Substitutions in a minibinder against DNA endonuclease VII

Target, DNA endonuclease VII: MKLKNAQLAPIRIQMRAKQGGLCAVCQLPVPLDNAVLDHCHRHGALRGVLHRSCNSMLGVLENNRGRYGLGDDTQFSAFLTHAAAYIIRHKEPQTKFLHPTFLTEDEKRLKRNEKARKKRATSPAKVSK

Starting binder: SKERDKVKLEVVEDLIQVAKYAKKYPELYDKEDAKTNYALALSKEYIDFLKKKDKKLYKKFKKAAKDFKDIYKKLENQ

Predicted starting complex, target first:
């Protein structure tokens, strides 16, 4: 049944209630002023009520999966299933190594100080910052 | 949490409003919807919350539960 615009609010509020007031993706409370009604862009059927941000992020993932080589449903599902635990596990360093493109605050400070010292270039006395 | 309590109140008010919508837009809600809405309106979590926080709203919520039961019985006989 294709809904008319006037019928969207009745369906949205019942669907959020059926979800216990929780976002259908992240399972956290979704207030009315942040609730959006989601649908599948392939078949058009309603899926659930999401936070605006969850809806936007899901859209980015779904619309771009093929561009980033995740067009296979099995791989995409595996990625989504395991990504959260991977990110949480690495919230703290799990190795002693830093990537060479990453600059620590000390490295950023040393670059700024080196630039200033070369401008005045009379001594390497920058060692005593 | 304050956000969880806010959303609980919103859901309660939404279910009261859905009972009104079911009369205005009967084509949107089938027998299974009426059964689901009745079950939600009997939720111990919402009832206990309302009895503690807002007894006036609880009485409205109780009426909505009765409306969903009556709607379900009417649709069951079709």
């Amino acid at each position: 049944m294709k809904l008319k615009n006037a019928q969207l609010a009745p369906i949205r509020i019942q669907m959020r209630a059926k979800q216990g007031g929780l976002c259908a993706v992240c399972q956290l409370p979704v207030p009315l002023d942040n609730a959006v009604l989601d649908h599948c862009h392939r078949h058009g059927a309603l899926r659930g009520v999401l936070h605006r941000s969850c809806n936007s992020m899901l859209g980015v993932l779904e619309n771009n999966r093929g561009r980033y080589g995740l067009g296979d449903d099995t791989q995409f599902s595996a990625f989504l299933t395991h990504a959260a635990a991977y990110i949480i596990r690495h919230k703290e360093p799990q190795t002693k190594f830093l990537h060479p493109t990453f600059l620590t605050e000390d490295e950023k400070r040393l670059k700024r100080n080196e630039k200033a010292r070369k401008k005045r270039a009379t001594s390497p006395a920058k060692v005593s910052k | 949490s304050k956000e969880r309590d806010k959303v609980k109140l919103e859901v309660v008010e939404d279910l009261i409003q859905v009972a009104k919508y079911a009369k205005k837009y009967p084509e949107l809600y089938d027998k299974e919807d009426a059964k689901t809405n009745y079950a939600l309106a009997l939720s111990k979590e919402y009832i206990d919350f309302l009895k503690k926080k807002d007894k006036k709203l609880y009485k409205k919520f109780k009426k909505a539960a009765k409306d969903f039961k009556d709607i379900y019985k009417k649709l069951e006989n079709q």

Every structure and binding outcome described here was computed rather than measured.

Trial 1. E3→K reversed the charge of a residue in the binder's first helix that lay against target P31. The substitution was predicted to make the binder less sticky, so the starting design remained the incumbent. K3 still touched P31, and the contacts alone did not explain the loss.

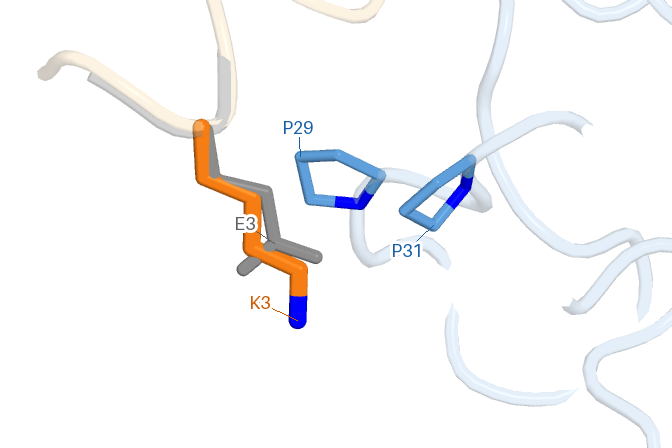
E3→K near target P29 and P31, with the old side chain in gray, the new one in orange and the target's residues in blue. Only one of the repeated predictions is pictured each time, with dashes for its possible hydrogen bonds; some don't hold up in repeat predictions, and the text doesn't count them.

Trial 2. R4→T + L28→V + L40→E spanned both binder helices and the loop between them. R4 had touched target P29, L28 target Q7, P10 and I11, and L40 target A17. This sequence was predicted to bind far more loosely and was dropped. No reliable bound arrangement emerged, and no single substitution could be blamed.

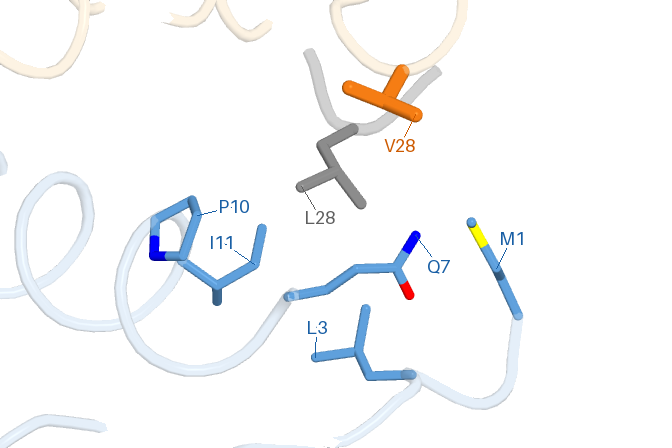
L28→V, overlaid on the incumbent's pose, with target M1, L3, Q7, P10 and I11.

Trial 3. D14→R + E27→Q + Y29→F altered three polar contacts: a salt bridge to target R16, a hydrogen bond to target Q7 and another to the backbone of target P10, respectively. Modeling suggested a large loss of affinity, with no dependable pose, and the incumbent stayed. An arginine facing R16 could have been repelled, although that substitution was not tested alone.

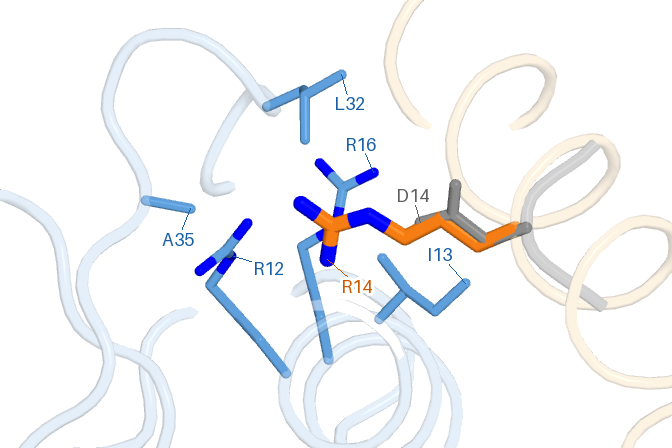
D14→R, overlaid on the incumbent's pose, with target R12, I13, R16, L32 and A35.

Trial 4. Y21→R replaced a first-helix ring that rested on target P10 and I13. It greatly weakened predicted affinity and was discarded. The binder could not be placed with confidence. Perhaps a long, positively charged side chain was a poor match for this nonpolar patch on a target helix rich in basic residues.

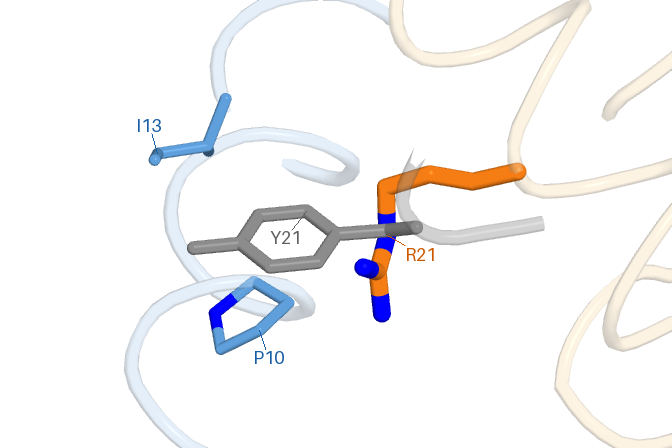
Y21→R beside target P10 and I13.

Trial 5. N37→F exchanged a second-helix amide, hydrogen-bonded to target Q14, for an aromatic ring. Set against the incumbent, the variant's computed binding was inferior, and it was not kept. F37 leaned on target Q14 and K18, and binder D33 gained a salt bridge to K18. However, position 37 lost its hydrogen bond and the first helix lost contacts with target I13, P31 and L32, suggesting that the ring shifted the binder.

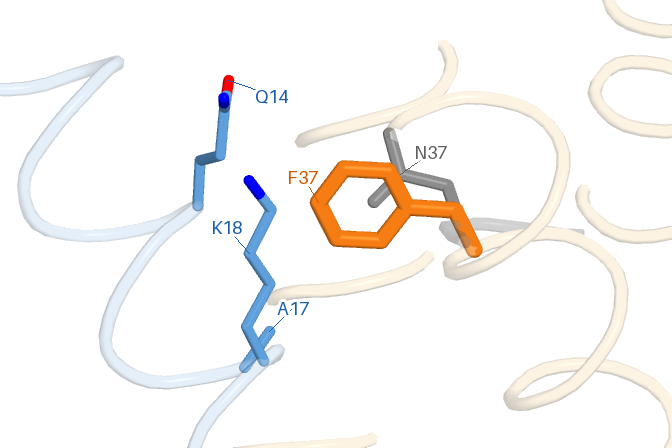
N37→F beside target Q14, A17 and K18.

Trial 6. E10→W replaced a first-helix glutamate that formed a salt bridge with target R16, touched target L32 and hydrogen-bonded to its backbone. The variant's predicted hold was firmer, and it became the incumbent. W10 lay across target R16, P29, V30 and P31. Binder V11 also reached target G20, while binder E3, R4 and V7 gave up some proline contacts. The broad indole probably covered the proline rings and arginine side chain well enough to outweigh the lost polar bonds.

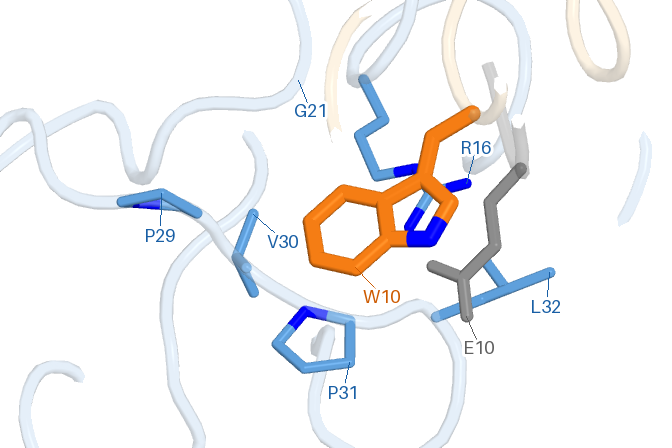
E10→W among target R16, G21, P29, V30, P31 and L32.

Trial 7. L15→E + V18→I + Y29→W changed residues facing the target's helix. L15 had touched target A17, V18 target I13 and Q14, and Y29 target Q14 and the P10 backbone. The sequence was predicted to bind much more loosely and was set aside. Its placement was uncertain; burying a charge against A17 and crowding Q14 were both possible causes.

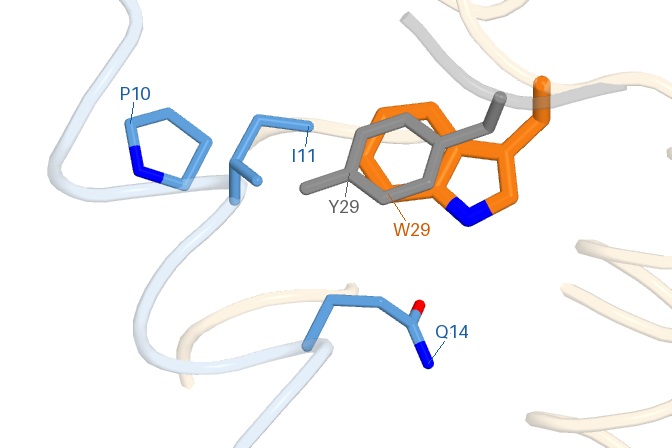
Y29→W, overlaid on the incumbent's pose, with target P10, I11 and Q14.

Trial 8. V18→S + Y21→D + Y29→F shrank two side chains that together covered target P10, I13 and Q14, and removed the hydroxyl from the tyrosine bonded to the P10 backbone. In the model, the binder lost much of its affinity, so the incumbent stood. No trustworthy pose was available, but thinner nonpolar cover over I13 may have contributed.

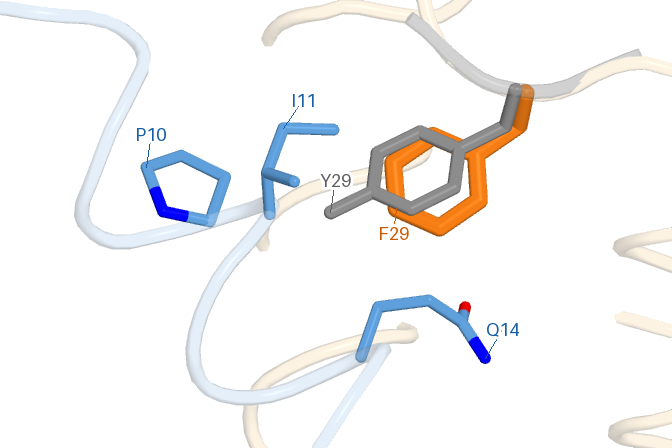
Y29→F, overlaid on the incumbent's pose, with target P10, I11 and Q14.

Trial 9. N37→Y again replaced the asparagine bonded to target Q14. Predicted binding was inferior to that of the incumbent, which stayed. Y37 kept a hydrogen bond to Q14 and pressed against Q14 and K18, and binder D33 paired with target K18. Yet binder V11 left target A17, and binder L28 left target M1 and P10. Since both aromatic substitutions at position 37 fell short, bulk seemed a likelier problem than hydrogen bonding.

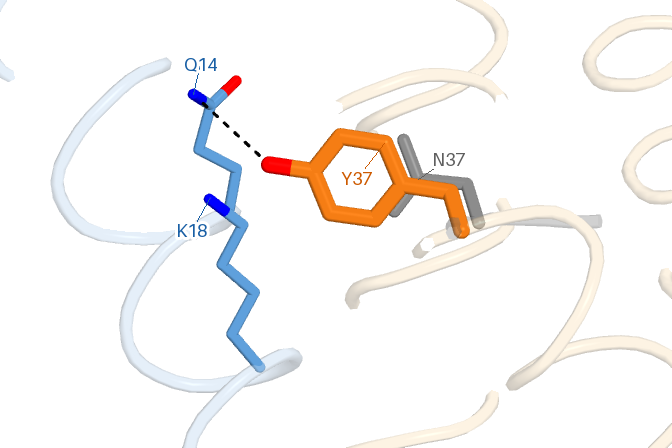
N37→Y beside target Q14 and K18.

Trial 10. W10→H put a smaller ring where tryptophan spanned target R16, P29, V30 and P31. This weakened predicted affinity, and W10 was retained. H10 reached only R16, supporting the idea that tryptophan's value lay in covering the target's nonpolar loop.

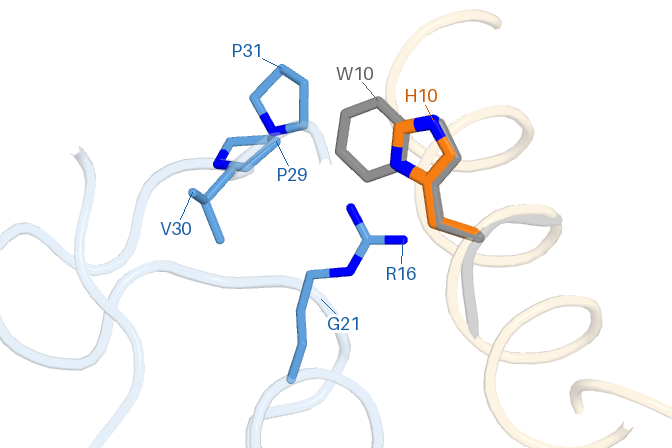
W10→H among target R16, G21, P29, V30 and P31.

Trial 11. V11→M + D14→Q + L28→F enlarged three binder side chains. V11 had touched target A17 and G20, D14 target I13, A17 and its salt-bridge partner R16, and L28 target M1, Q7, P10 and I11. The variant's computed binding was far inferior, and it was rejected. Without a credible pose, crowding and the lost charge pair remained only possible explanations.

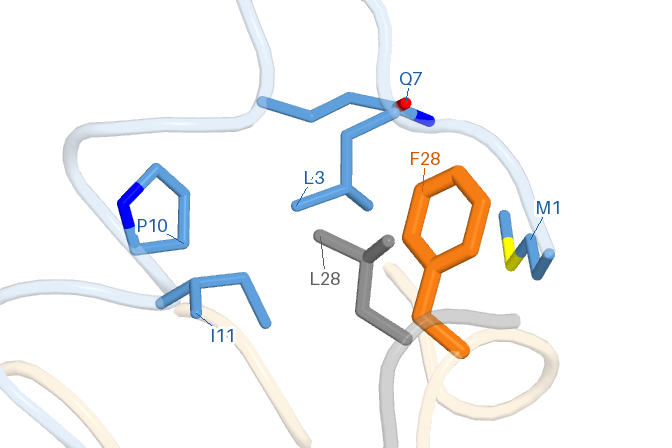
L28→F, overlaid on the incumbent's pose, with target M1, L3, Q7, P10 and I11.

Trial 12. V11→T + L15→N + E27→Q introduced neutral polar side chains. V11 and L15 had shared target A17, V11 also met target G20, and E27 lay against target M1. Judged against the incumbent, the predicted hold was far looser, and nothing was carried forward. The binding geometry was unresolved, but polar groups near A17 might have shed water without finding new partners.

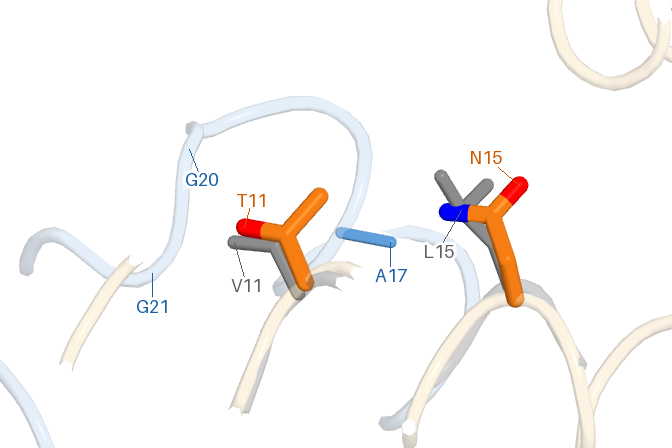
V11→T + L15→N near target A17, G20 and G21.

Trial 13. V11→S + D14→W + N37→L replaced the valine against target A17 and G20, the aspartate paired with target R16 and the asparagine bonded to target Q14. Together they made the modeled binder far less sticky, leaving the incumbent in place. No pose was convincing. Every variant lacking binder D14 had fared badly, hinting that its salt bridge mattered, though each carried other substitutions.

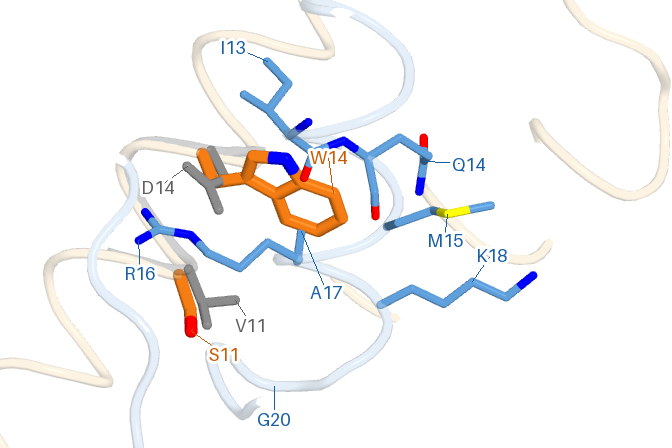
D14→W + V11→S, overlaid on the incumbent's pose, with target I13 through K18 and G20.

Trial 14. V7→N put an amide in place of a first-helix valine that sat against target G21 and P29. The sequence was predicted to bind far more loosely and was not adopted. N7 still touched G21 and gained a hydrogen bond to the backbone of target G20, but lost P29. A surface hydrogen bond must compete with water, and this one apparently could not repay the lost nonpolar contact.

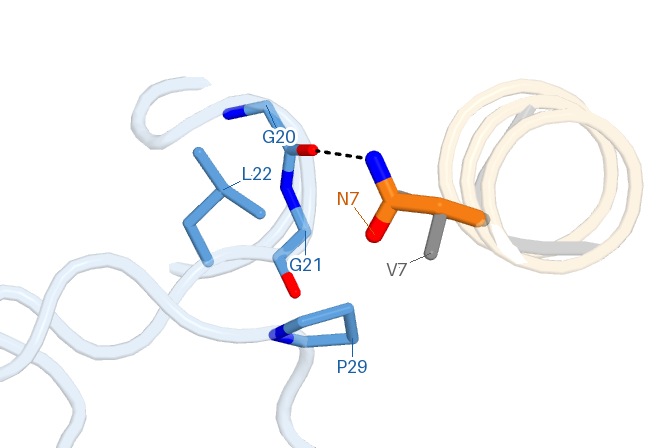
V7→N near target G20, G21, L22 and P29.

Trial 15. V11→Y placed a large ring where valine met target A17 and G20. Modeling indicated a steep drop in affinity, so V11 stayed. The variant had no well-defined placement. Alanine and glycine let a partner helix approach closely, and there was probably too little room for tyrosine.

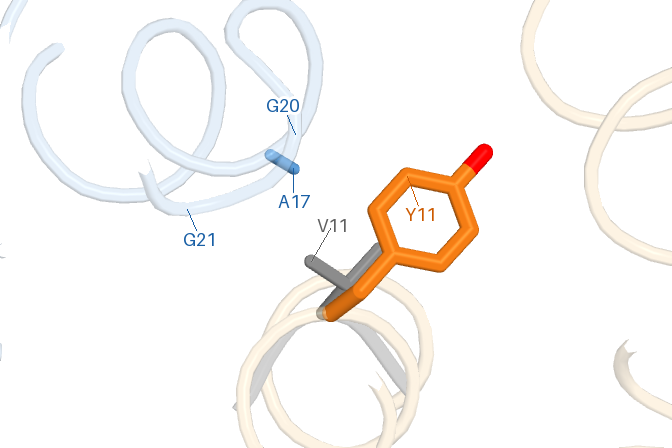
V11→Y near target A17, G20 and G21.

Trial 16. W10→V + V11→Y + V18→W redistributed bulk along the binder's first helix. W10 had covered target R16 and P29 through P31, V11 target A17 and G20, and V18 target I13 and Q14. The combination sharply weakened predicted affinity and was discarded, with no reliable complex to inspect. V11→Y had been very damaging alone, so little could be learned about the other two.

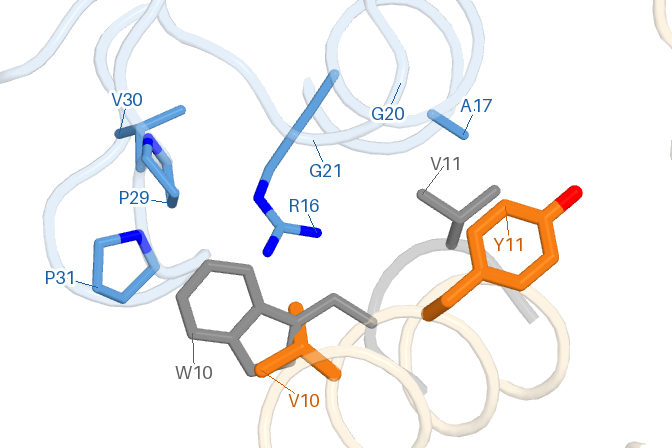
W10→V + V11→Y with target R16, A17, G20, G21 and P29 through P31.

Trial 17. Y21→D + Y29→F + N37→L replaced the ring on target P10 and I13, the tyrosine bonded to the P10 backbone and the asparagine bonded to target Q14. The variant's predicted binding was superior, and it became the incumbent. D21 touched target P10, F29 target Q14, and L37 target Q14 and K18. The backbone of binder L28 gained a hydrogen bond to Q14, binder Y25 reached target Q7, and binder D33 paired with K18. Those last two contacts had also appeared in trial 9, so they were evidently insufficient by themselves. Leucine may have fitted where rings did not, but no substitution was isolated. Trial 8 had combined Y21→D + Y29→F with V18→S instead, showing how much the pair's outcome depended on its company.

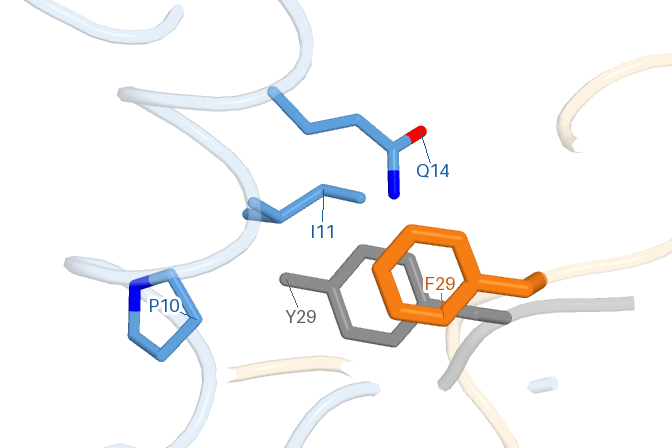
Y29→F beside target P10, I11 and Q14.

Trial 18. E27→P replaced a binder loop glutamate that touched target M1 and hydrogen-bonded to target Q7. The predicted hold was looser than the incumbent's, and E27 was kept. P27 made no persistent target contact. Binder L28 and T36 picked up target P10 and K18, respectively, but binder D21 and Y25 both lost P10, and Y25 lost Q7. Proline probably reshaped the loop as well as removing the hydrogen bond.

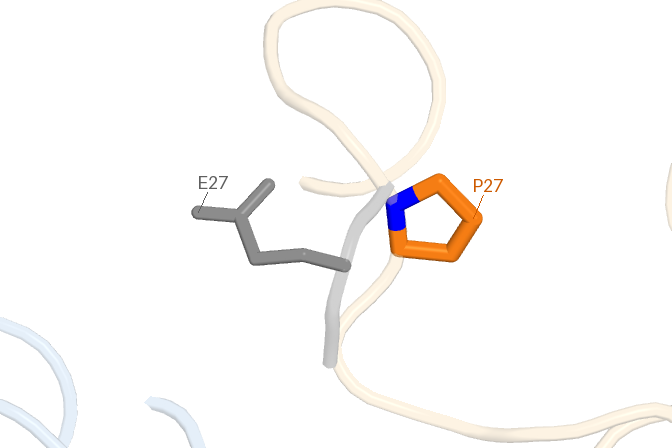
E27→P, with the old binder overlaid on the new pose and no target residue near enough to draw.

The best design overall came from trial 17 and carried E10→W + Y21→D + Y29→F + N37→L. It was predicted to bind far better than the starting design, with a confidently modeled interface.

Final binder: SKERDKVKLWVVEDLIQVAKDAKKYPELFDKEDAKTLYALALSKEYIDFLKKKDKKLYKKFKKAAKDFKDIYKKLENQ

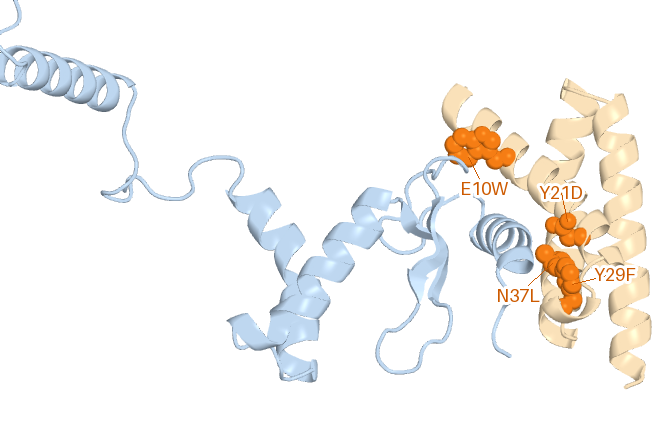
The whole final complex, with the target in pale blue, the binder in pale orange and side chains that differ from the start as orange spheres.

The predictions favored a largely nonpolar face on the binder's first helix. Single substitutions gave the clearest evidence: a broad aromatic at position 10 over target R16 and P29 through P31, a nonpolar residue at 7 against target G21 and P29, and a compact one at 11 beside target G20. Combined substitutions suggested, less firmly, keeping an acid at 14 for target R16 and aliphatic residues at 15 and 18 for target A17 and I13.

Farther along the binder, the predictions favored glutamate over proline at 27 near target Q7. They favored D21, F29 and L37 as a set, with the last two against target Q14 and binder D33 paired with target K18. They argued against lysine at binder position 3, asparagine at 7, a small ring at 10, tyrosine at 11, arginine at 21, and phenylalanine or tyrosine at 37, even where the substitution brought a new hydrogen bond or salt bridge.